# Mutating a minibinder against a Neisseria CdiI C-terminal domain-containing protein

Target sequence: MFGIFFKDKGTSFDNGYGMHILASISLGEYVEELHIPIDYWGIEEYKNSWATSIADGIEKKQHSVLITSMHEPESLNFISTWIIYYDGEISYKSAFTYQ

Starting binder sequence: NSPADAADIEEIVDLLERIIALLKQGKKLDKQEFKDAVERLERAVRRAARRARDPEGAEAELVRRYERLREQAPPPVKTEARPLLSAIREELRQ

This is the structural model for those sequences.
Amino acid sequence: MFGIFFKDKGTSFDNGYGMHILASISLGEYVEELHIPIDYWGIEEYKNSWATSIADGIEKKQHSVLITSMHEPESLNFISTWIIYYDGEISYKSAFTYQ
Amino acid sequence: NSPADAADIEEIVDLLERIIALLKQGKKLDKQEFKDAVERLERAVRRAARRARDPEGAEAELVRRYERLREQAPPPVKTEARPLLSAIREELRQ
């Protein structure tokens, strides 16, 4: 199973970090807990982005970029991602992308 | 890991600590400083990989040190720091 799934009632707040929501990423057998910032993008923006990126990556047999932190562009110049590659055996990595 | 690799390992750990400290600043993070620090980390790992006496041991130690730093970080910073693992593993195994 590949995807990111918000956890019910998993909102967390840290002073200086903004509002976050708890989620999990599943990459085959690998699972990791994520604290996803939701001050700029809300839940629906993330879900739409993940669904689109997964569908497009599979269809084109390339890769999917799953954004796990989207910040207001004028605030931070990077976003954190997980990338899934579909060429041959499925592989993945986490990466910064700079704006 | 080899004692000869220790200095290179400590340099990389210092950069990891710096990057995590930058992430802890949240929205106050200096964007160019962050990008420069990540690029410095990548260069330091590549240099250590070329010099390594015990590459497998050095990787294991760096991953262990990275995970300890990440686990001690506030939860949002834990998530933001995950990409640093790829910087260590990809550059070290290059």
């Amino acid at each position: 199973m590949f995807g990111i799934f918000f956890k019910d009632k998993g909102t967390s707040f840290d002073n200086g970090y903004g509002m976050h929501i708890l989620a999990s990423i599943s990459l085959g057998e690998y699972v990791e807990e994520l604290h996803i910032p939701i001050d700029y993008w809300g839940i629906e923006e993330y879900k739409n982005s993940w669904a689109t990126s997964i569908a497009d990556g599979i269809e084109k047999k390339q890769h999917s970029v799953l954004i796990t932190s989207m910040h207001e562009p004028e605030s931070l110049n990077f976003i954190s991602t997980w990338i899934i590659y579909y060429d041959g055996e499925i592989s993945y990595k986490s990466a910064f992308t700079y704006q | 890991n080899s004692p000869a690799d220790a200095a290179d390992i400590e340099e990389i750990v210092d950069l990891l600590e710096r990057i995590i400290a930058l992430l802890k600043q949240g929205k106050k993070l200096d964007k160019q400083e962050f990008k420069d620090a990540v690029e410095r980390l990548e260069r330091a790992v590549r240099r250590a990989a070329r010099r390594a006496r015990d590459p497998e041991g050095a990787e294991a130690e760096l991953v262990r040190r990275y995970e300890r730093l990440r686990e001690q970080a506030p939860p949002p910073v834990k998530t933001e720091a995950r990409p640093l693992l790829s910087a260590i593993r990809e550059e070290l195994r290059q």

All structures and effects described here are computed predictions, unverified by experiment.

## Lys27Glu and Ala73Val

Both mutations lie in binder loops. Lys27 forms a salt bridge with target Asp39, while Ala73 has no lasting contact. The mutant is predicted to be strongly destabilizing for binding relative to the parent sequence, the best design so far, which is replaced only when a mutant improves on it. No reliable pose emerges, leaving the cause unclear.

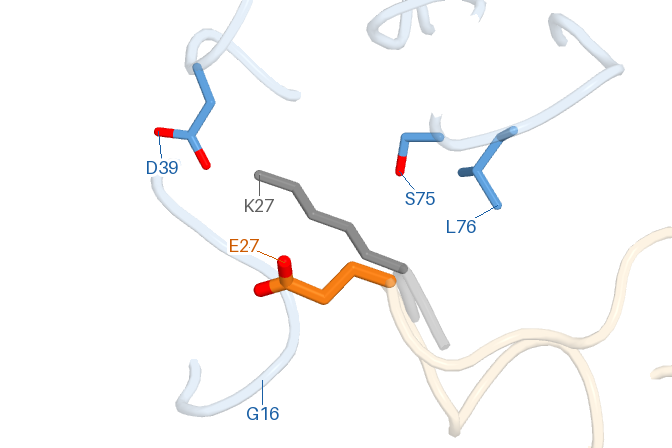
Lys27Glu overlaid on the parent's pose near target Asp39 and Leu76, with the old side chain gray, the new one orange and target residues blue. The close-ups each come from a single predicted structure, whose polar contacts are dashed; the text follows the consensus of the predictions, so the two can differ.

## Glu80Leu, Ser86Asp and Glu90Asp

In binder helix 4, Glu80 hydrogen-bonds to target Ser69, His71 and Ser80, Ser86 bonds to the target's Ser94 backbone, and Glu90 pairs with target Lys93. Introducing these mutations greatly decreases predicted affinity. The complex is unresolved, but lost polar contacts are a plausible cause: leucine's side chain cannot hydrogen-bond, and aspartate has less reach than glutamate.

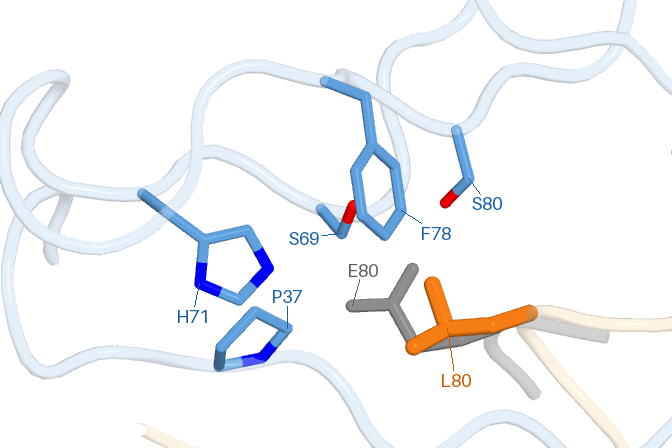
Glu80Leu beside target Ser69, His71 and Ser80.

## Leu29Tyr, Lys31Leu and Lys35Gln

Binder loop residue Leu29 rests on target Leu76 and Phe78. In helix 2, Lys31 hydrogen-bonds to the target's Glu74 backbone and Asn77 and touches Leu76, while Lys35 meets target Tyr98. Predicted affinity stands far below the parent's. The mutant has no dependable placement, perhaps because it loses the amine with which Lys31 can hold the target loop.

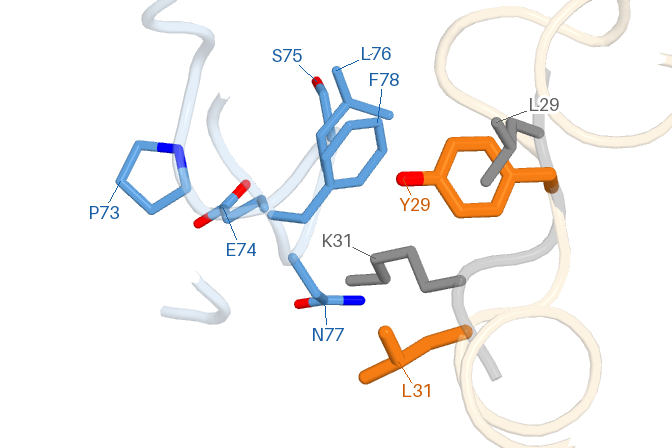
Lys31Leu and Leu29Tyr near target Glu74, Leu76, Asn77 and Phe78.

## Arg70Val, Thr79Ser and Pro83Ala

Arg70, in binder helix 3, pairs with target Glu32. In helix 4, Thr79 touches target Leu34 and bonds to the His35 backbone, while Pro83 lies against target Ser94, Ala95 and Phe96. The computed effect on binding is severely destabilizing. No clear pose is found; alanine may cover the target strand less well than proline's ring does.

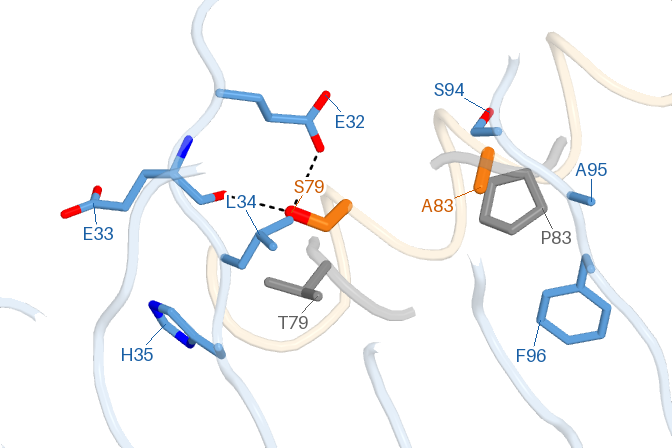
Pro83Ala and Thr79Ser near target Leu34, His35, Ser94 and Phe96.

## Lys27Glu and Leu29Arg

These binder loop mutations replace the lysine paired with target Asp39 and the leucine on target Leu76 and Phe78. Introducing them leaves predicted affinity about unchanged, so the parent stays. Glu27 finds no steady partner, Arg29 keeps Leu76, and binder Glu80 loses its bond to target Ser80. New packing by binder Lys31 and Glu90 may compensate. The Asp39 salt bridge appears dispensable.

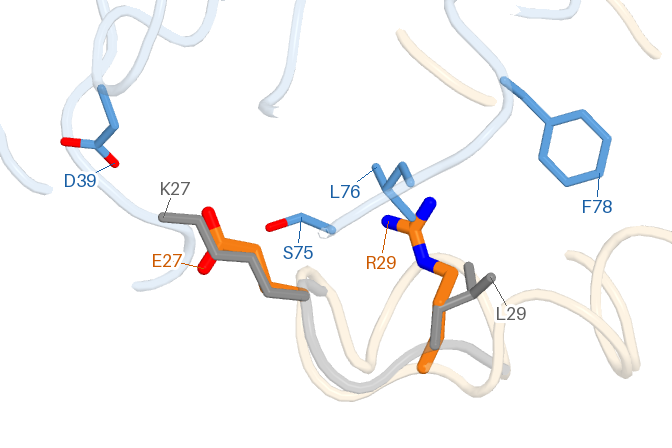
Lys27Glu and Leu29Arg near target Asp39, Leu76 and Phe78.

## Lys35Tyr and Glu80Asp

Binder Lys35 touches target Tyr98, and Glu80 bonds to target Ser69, His71 and Ser80. Modelled affinity after these mutations falls far below the parent's, with no trustworthy pose. Aspartate preserves the charge but is a methylene shorter, so reach may matter at position 80.

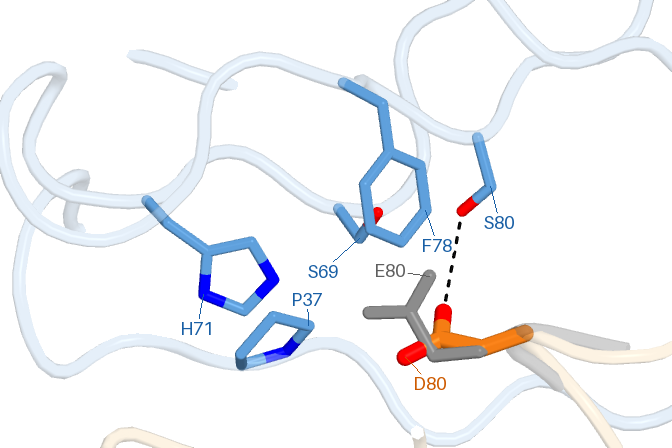
Glu80Asp beside target Ser69, His71 and Ser80.

## Lys31Ser, Glu80Leu and Leu84Val

Binder Lys31 holds the target's Glu74 loop, Glu80 bonds to the polar patch around target His71, and Leu84, in helix 4, covers target Phe96. The predicted verdict is strongly destabilizing for binding. The mutant's position is uncertain, and either lost hydrogen bonds or valine's shorter reach could contribute.

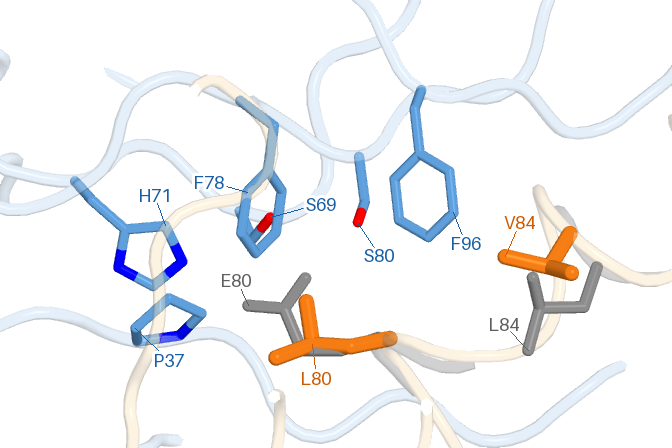
Glu80Leu and Leu84Val overlaid on the parent's pose near target His71, Ser80 and Phe96.

## Lys31Asp and Glu80Ile

Binder Lys31 donates a hydrogen bond to the target's Glu74 backbone, while Glu80 accepts bonds around target His71. Introducing this pair sharply lowers expected affinity, and no convincing complex forms. Aspartate is a poor partner for a backbone carbonyl and isoleucine has no polar group, so both sites may suffer.

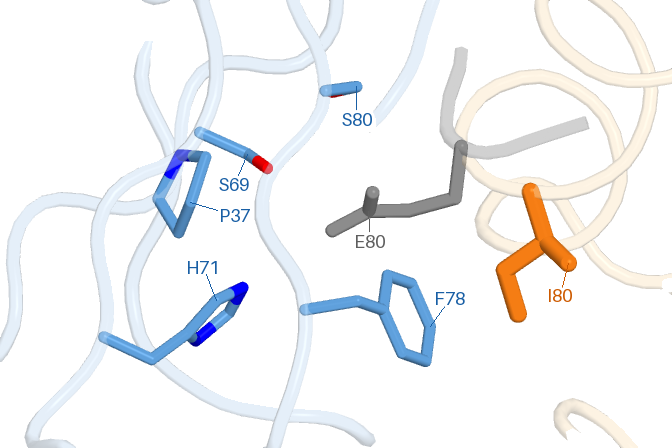
Glu80Ile beside target Ser69, His71 and Ser80.

## Leu29Arg, Arg70Val and Ala73Val

Binder Leu29 touches target Leu76 and Phe78, Arg70 pairs with target Glu32, and Ala73 has no stable partner. Predicted affinity stands above the parent's, and this mutant becomes the parent sequence.

Arg29 retains Leu76, and neither valine engages the target. Binder Lys27 now pairs with target Glu72, Lys35 reaches target Phe78, and Pro76 meets target His35, while binder Leu23 and Phe34 lose target Phe78 and Tyr98, respectively. The gain may come from this resettling, though no single mutation can be credited.

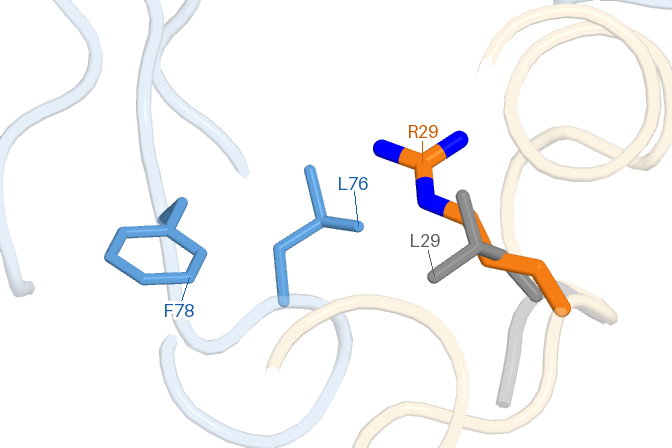
Leu29Arg beside target Leu76 and Phe78.

## Lys35Tyr, Arg53Lys and Thr79Ser

Binder Lys35 spans target Phe78 and Tyr98, loop residue Arg53 has no regular contact, and Thr79 engages target Leu34 and the His35 backbone. The mutant is computed to be destabilizing for binding. Tyr35 keeps only Tyr98, and Lys53 stays unengaged. Ser79 bonds to and touches His35 but loses Leu34, so thinner nonpolar packing may be the cost.

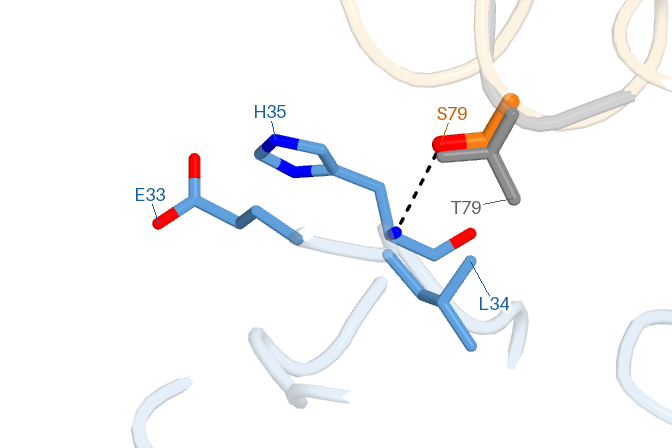
Thr79Ser beside target Leu34 and His35.

## Asp5Ser, Lys35Tyr and Thr79Ser

Asp5, in binder helix 1, has no persistent contact; Lys35 lies on target Phe78 and Tyr98, and Thr79 on target Leu34 and His35. Introducing these mutations decreases predicted affinity. Ser5 adds no contact, Tyr35 keeps only Phe78, and binder Arg82 leaves target Ser94. Ser79 holds its backbone bond but again loses Leu34, suggesting that this packing matters.

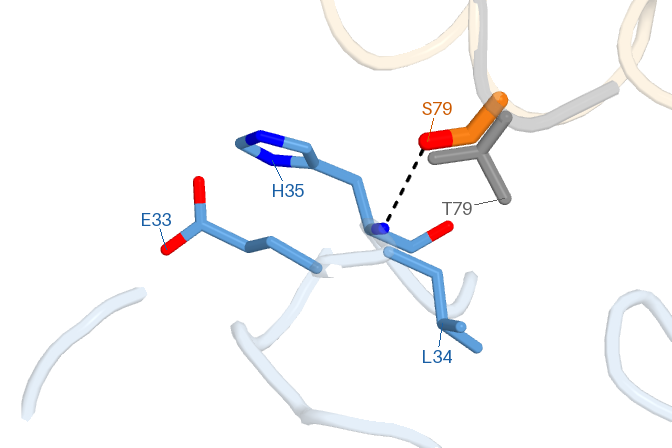
Thr79Ser near target Glu33, Leu34 and His35.

## Ala21Gly, Lys27Glu and Lys35Tyr

Ala21, in binder helix 1, makes no steady contact. Lys27 pairs with target Glu72 and touches Ser75, and Lys35 spans target Phe78 and Tyr98. Expected affinity rises above the parent's, so all three mutations are carried forward.

Gly21 remains unengaged, Glu27 settles on target Leu76 as binder Lys31 leaves it, and binder Glu80 packs against target Ser69. Tyr35 lies on Phe78, a reasonable aromatic pairing, but its mixed results suggest that its value depends on the surrounding sequence.

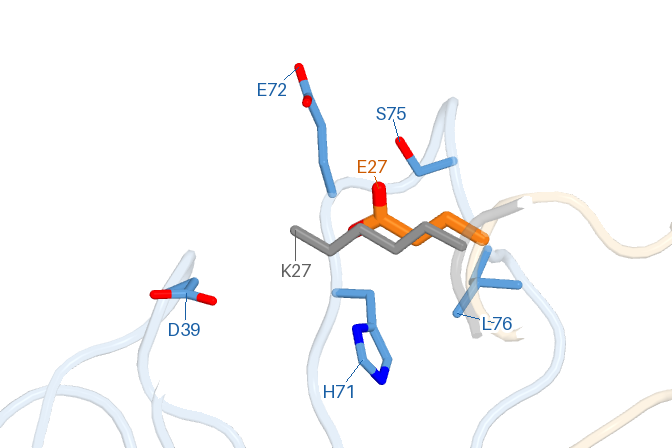
Lys27Glu near target His71, Glu72, Ser75 and Leu76.

## Arg29Trp, Val38Leu and Pro74Phe

Binder Arg29 touches target Leu76, Val38 in helix 2 sits against target Phe78 and Phe96, and loop residue Pro74 meets target Tyr17. The modelled effect is severely destabilizing for binding, leaving no credible pose. Each replacement is bulkier and may crowd an already fitted surface.

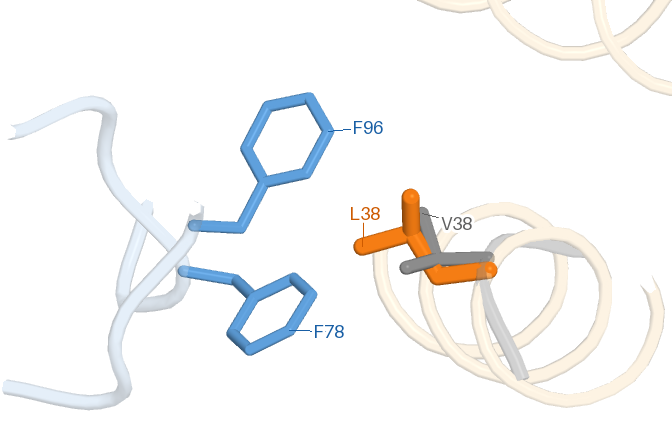
Val38Leu overlaid on the parent's pose beside target Phe78 and Phe96.

## Glu27Trp, Pro83Thr and Ser86Glu

Binder Glu27 rests on target Leu76, Pro83 nestles against target Ser80, Ser94, Ala95 and Phe96, and Ser86 bonds to the Ser94 backbone. Introducing these mutations greatly reduces predicted affinity. Docking is uncertain, but a branched threonine and a long glutamate could keep helix 4 from approaching the strand.

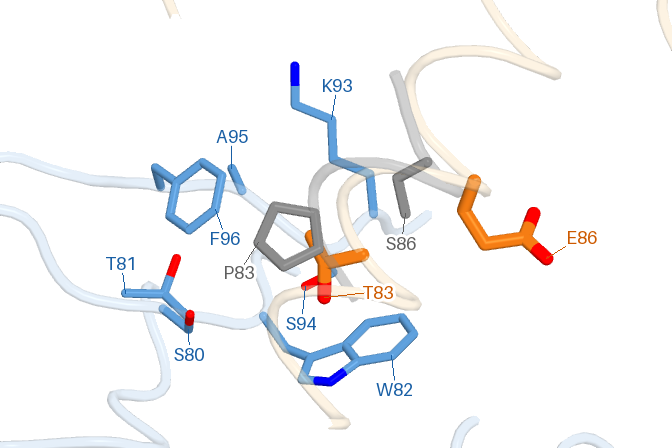
Pro83Thr and Ser86Glu overlaid on the parent's pose near target Ser80, Ser94 and Phe96.

## Lys31His, Pro76Asn and Thr79Asn

Binder Lys31 now touches target Ser75. In helix 4, Pro76 lies against target His20 and His35, and Thr79 engages target Leu34 and His35. Computed affinity stands far below the parent's, and the pose is unresolved. The polar asparagines may replace a proline ring and a small hydroxyl side chain poorly.

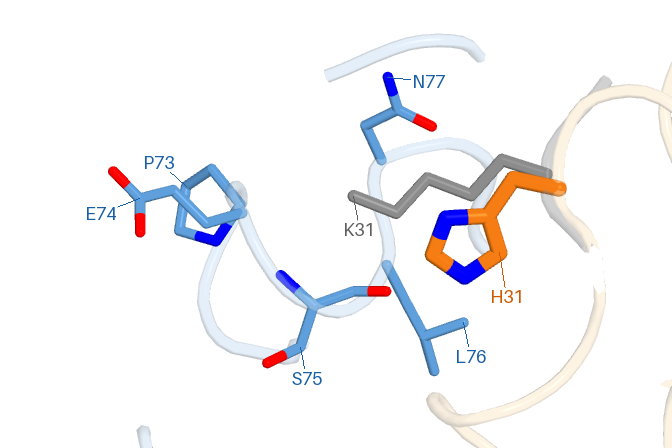
Lys31His overlaid on the parent's pose near target Glu74, Ser75 and Asn77.

## Glu27Asp, Pro83Tyr and Glu90Lys

Binder Glu27 touches target Leu76, Pro83 fits against the target's Ser94 strand, and Glu90 pairs with target Lys93. The mutant is predicted to destabilize binding strongly, with no reliable placement. Tyrosine may be too large for proline's site, and Lys90 would turn an attraction into a repulsion.

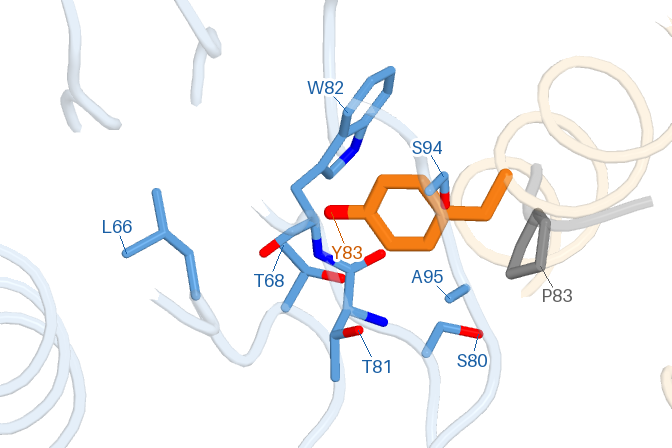
Pro83Tyr overlaid on the parent's pose near target Ser80, Trp82 and Ser94.

## Gly26Phe, Pro75Glu and Ser86Asp

Binder loop residue Gly26 grazes target Leu76, Pro75 in helix 4 touches target His35, and Ser86 bonds to the target's Ser94 backbone. Introducing these mutations sharply decreases modelled affinity, and no clear complex emerges. Replacing glycine and proline may alter the backbone, while aspartate lacks serine's hydrogen-bond donor.

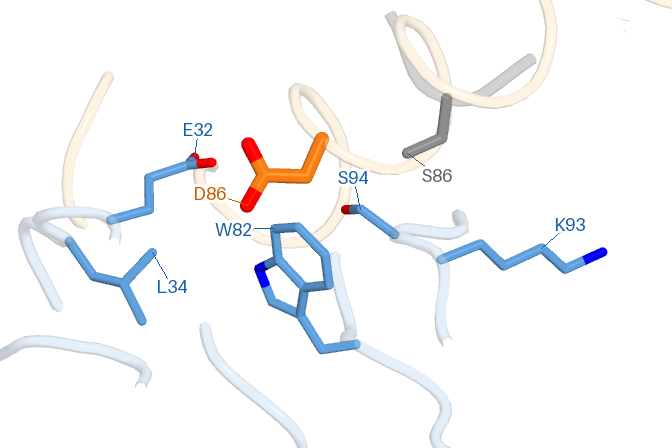
Ser86Asp overlaid on the parent's pose near target Glu32, Lys93 and Ser94.

## Lys31Phe and Val77Asn

Binder Lys31 touches target Ser75, and Val77 in helix 4 leans on target Tyr17. Predicted affinity drops far below the parent's, without a dependable pose. The mutations may be mismatched in opposite ways, placing a nonpolar ring by a polar loop and an amide against an aromatic ring.

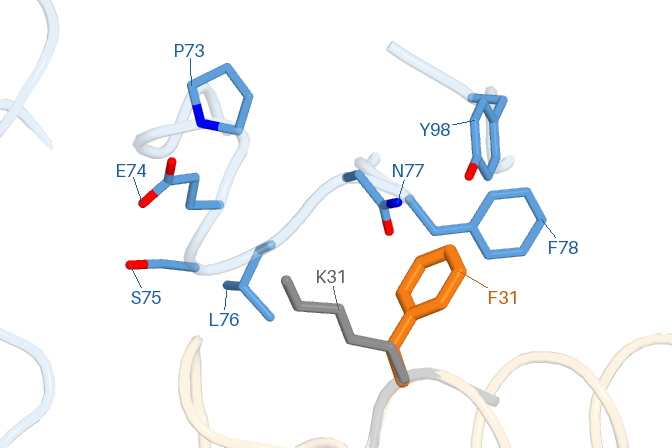
Lys31Phe overlaid on the parent's pose near target Glu74, Ser75 and Asn77.

## Glu56Ala and Thr79Ser

Glu56, in binder helix 3, has no lasting contact, while Thr79 touches target Leu34 and bonds to the His35 backbone. The predicted verdict is stabilizing for binding, and both mutations are kept.

Ser79 preserves the bond and this time packs on both Leu34 and His35, which may be why serine works here. Ala56 makes no contact but could favor the helix. Binder Glu80 loses target Ser69 and His71, so the contacts do not fully explain the gain.

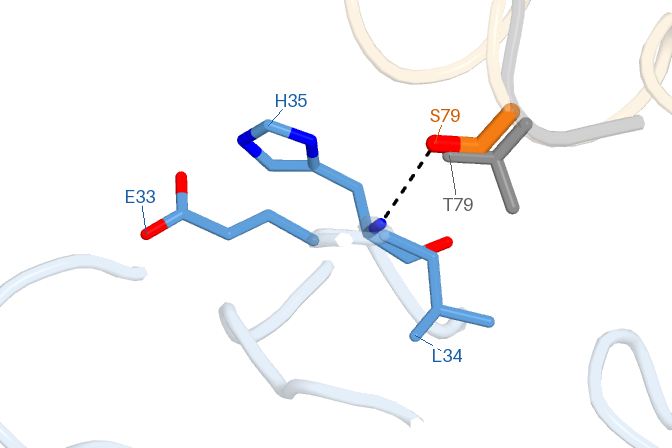
Thr79Ser beside target Leu34 and His35.

## The resulting design

The best design carries Ala21Gly, Lys27Glu, Leu29Arg, Lys35Tyr, Glu56Ala, Arg70Val, Ala73Val and Thr79Ser. Its interface is confidently modelled, and its predicted binding is far better than that of the starting binder.

Final sequence: NSPADAADIEEIVDLLERIIGLLKQGEKRDKQEFYDAVERLERAVRRAARRARDPAGAEAELVRRYERLVEQVPPPVKSEARPLLSAIREELRQ

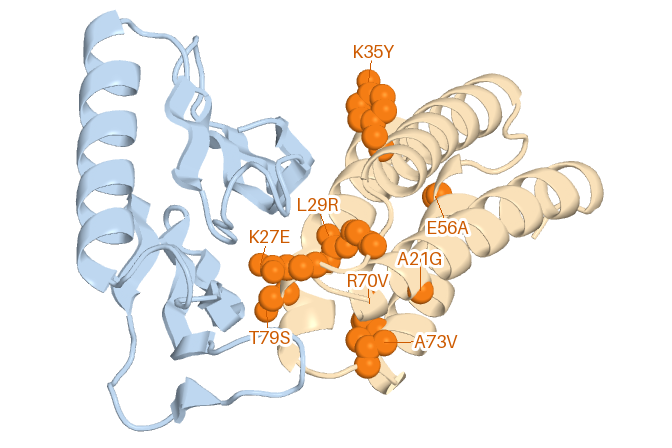
The whole final complex, with the target pale blue, the binder pale orange and side chains that differ from the start as orange spheres.

## What the target wants from a binder

The predictions favor nonpolar cover for target Phe78, Phe96 and Tyr98, supplied by binder Leu23, Phe34, Tyr35, Val38 and Leu84. They also favor compact residues in and just before helix 4: Pro74 and Val77 on target Tyr17, Pro75 and Pro76 at target His35, and Pro83 against the target's Ser94 strand.

Small hydroxyl side chains suit binder positions 79 and 86, which bond to the backbones of target His35 and Ser94; position 79 does best when it also touches target Leu34. Binder Arg82 and Glu90 complement the charges of target Glu32 and Lys93. Along the target's loop, binder Lys31 bonds to the Glu74 backbone, Glu27 bonds to His71, and Glu27 and Arg29 rest on Leu76. The starting salt bridges from binder positions 27 and 70 appear expendable.

The predictions argue against added bulk at positions 38 and 83, acids at 86, a positive charge at 90, and replacing Lys31, Pro83 or Glu80, although Glu80 has no steady contact in the final model. Because mutations always come in groups here, these cautions are inferences, and a side chain is best judged together with its neighbors.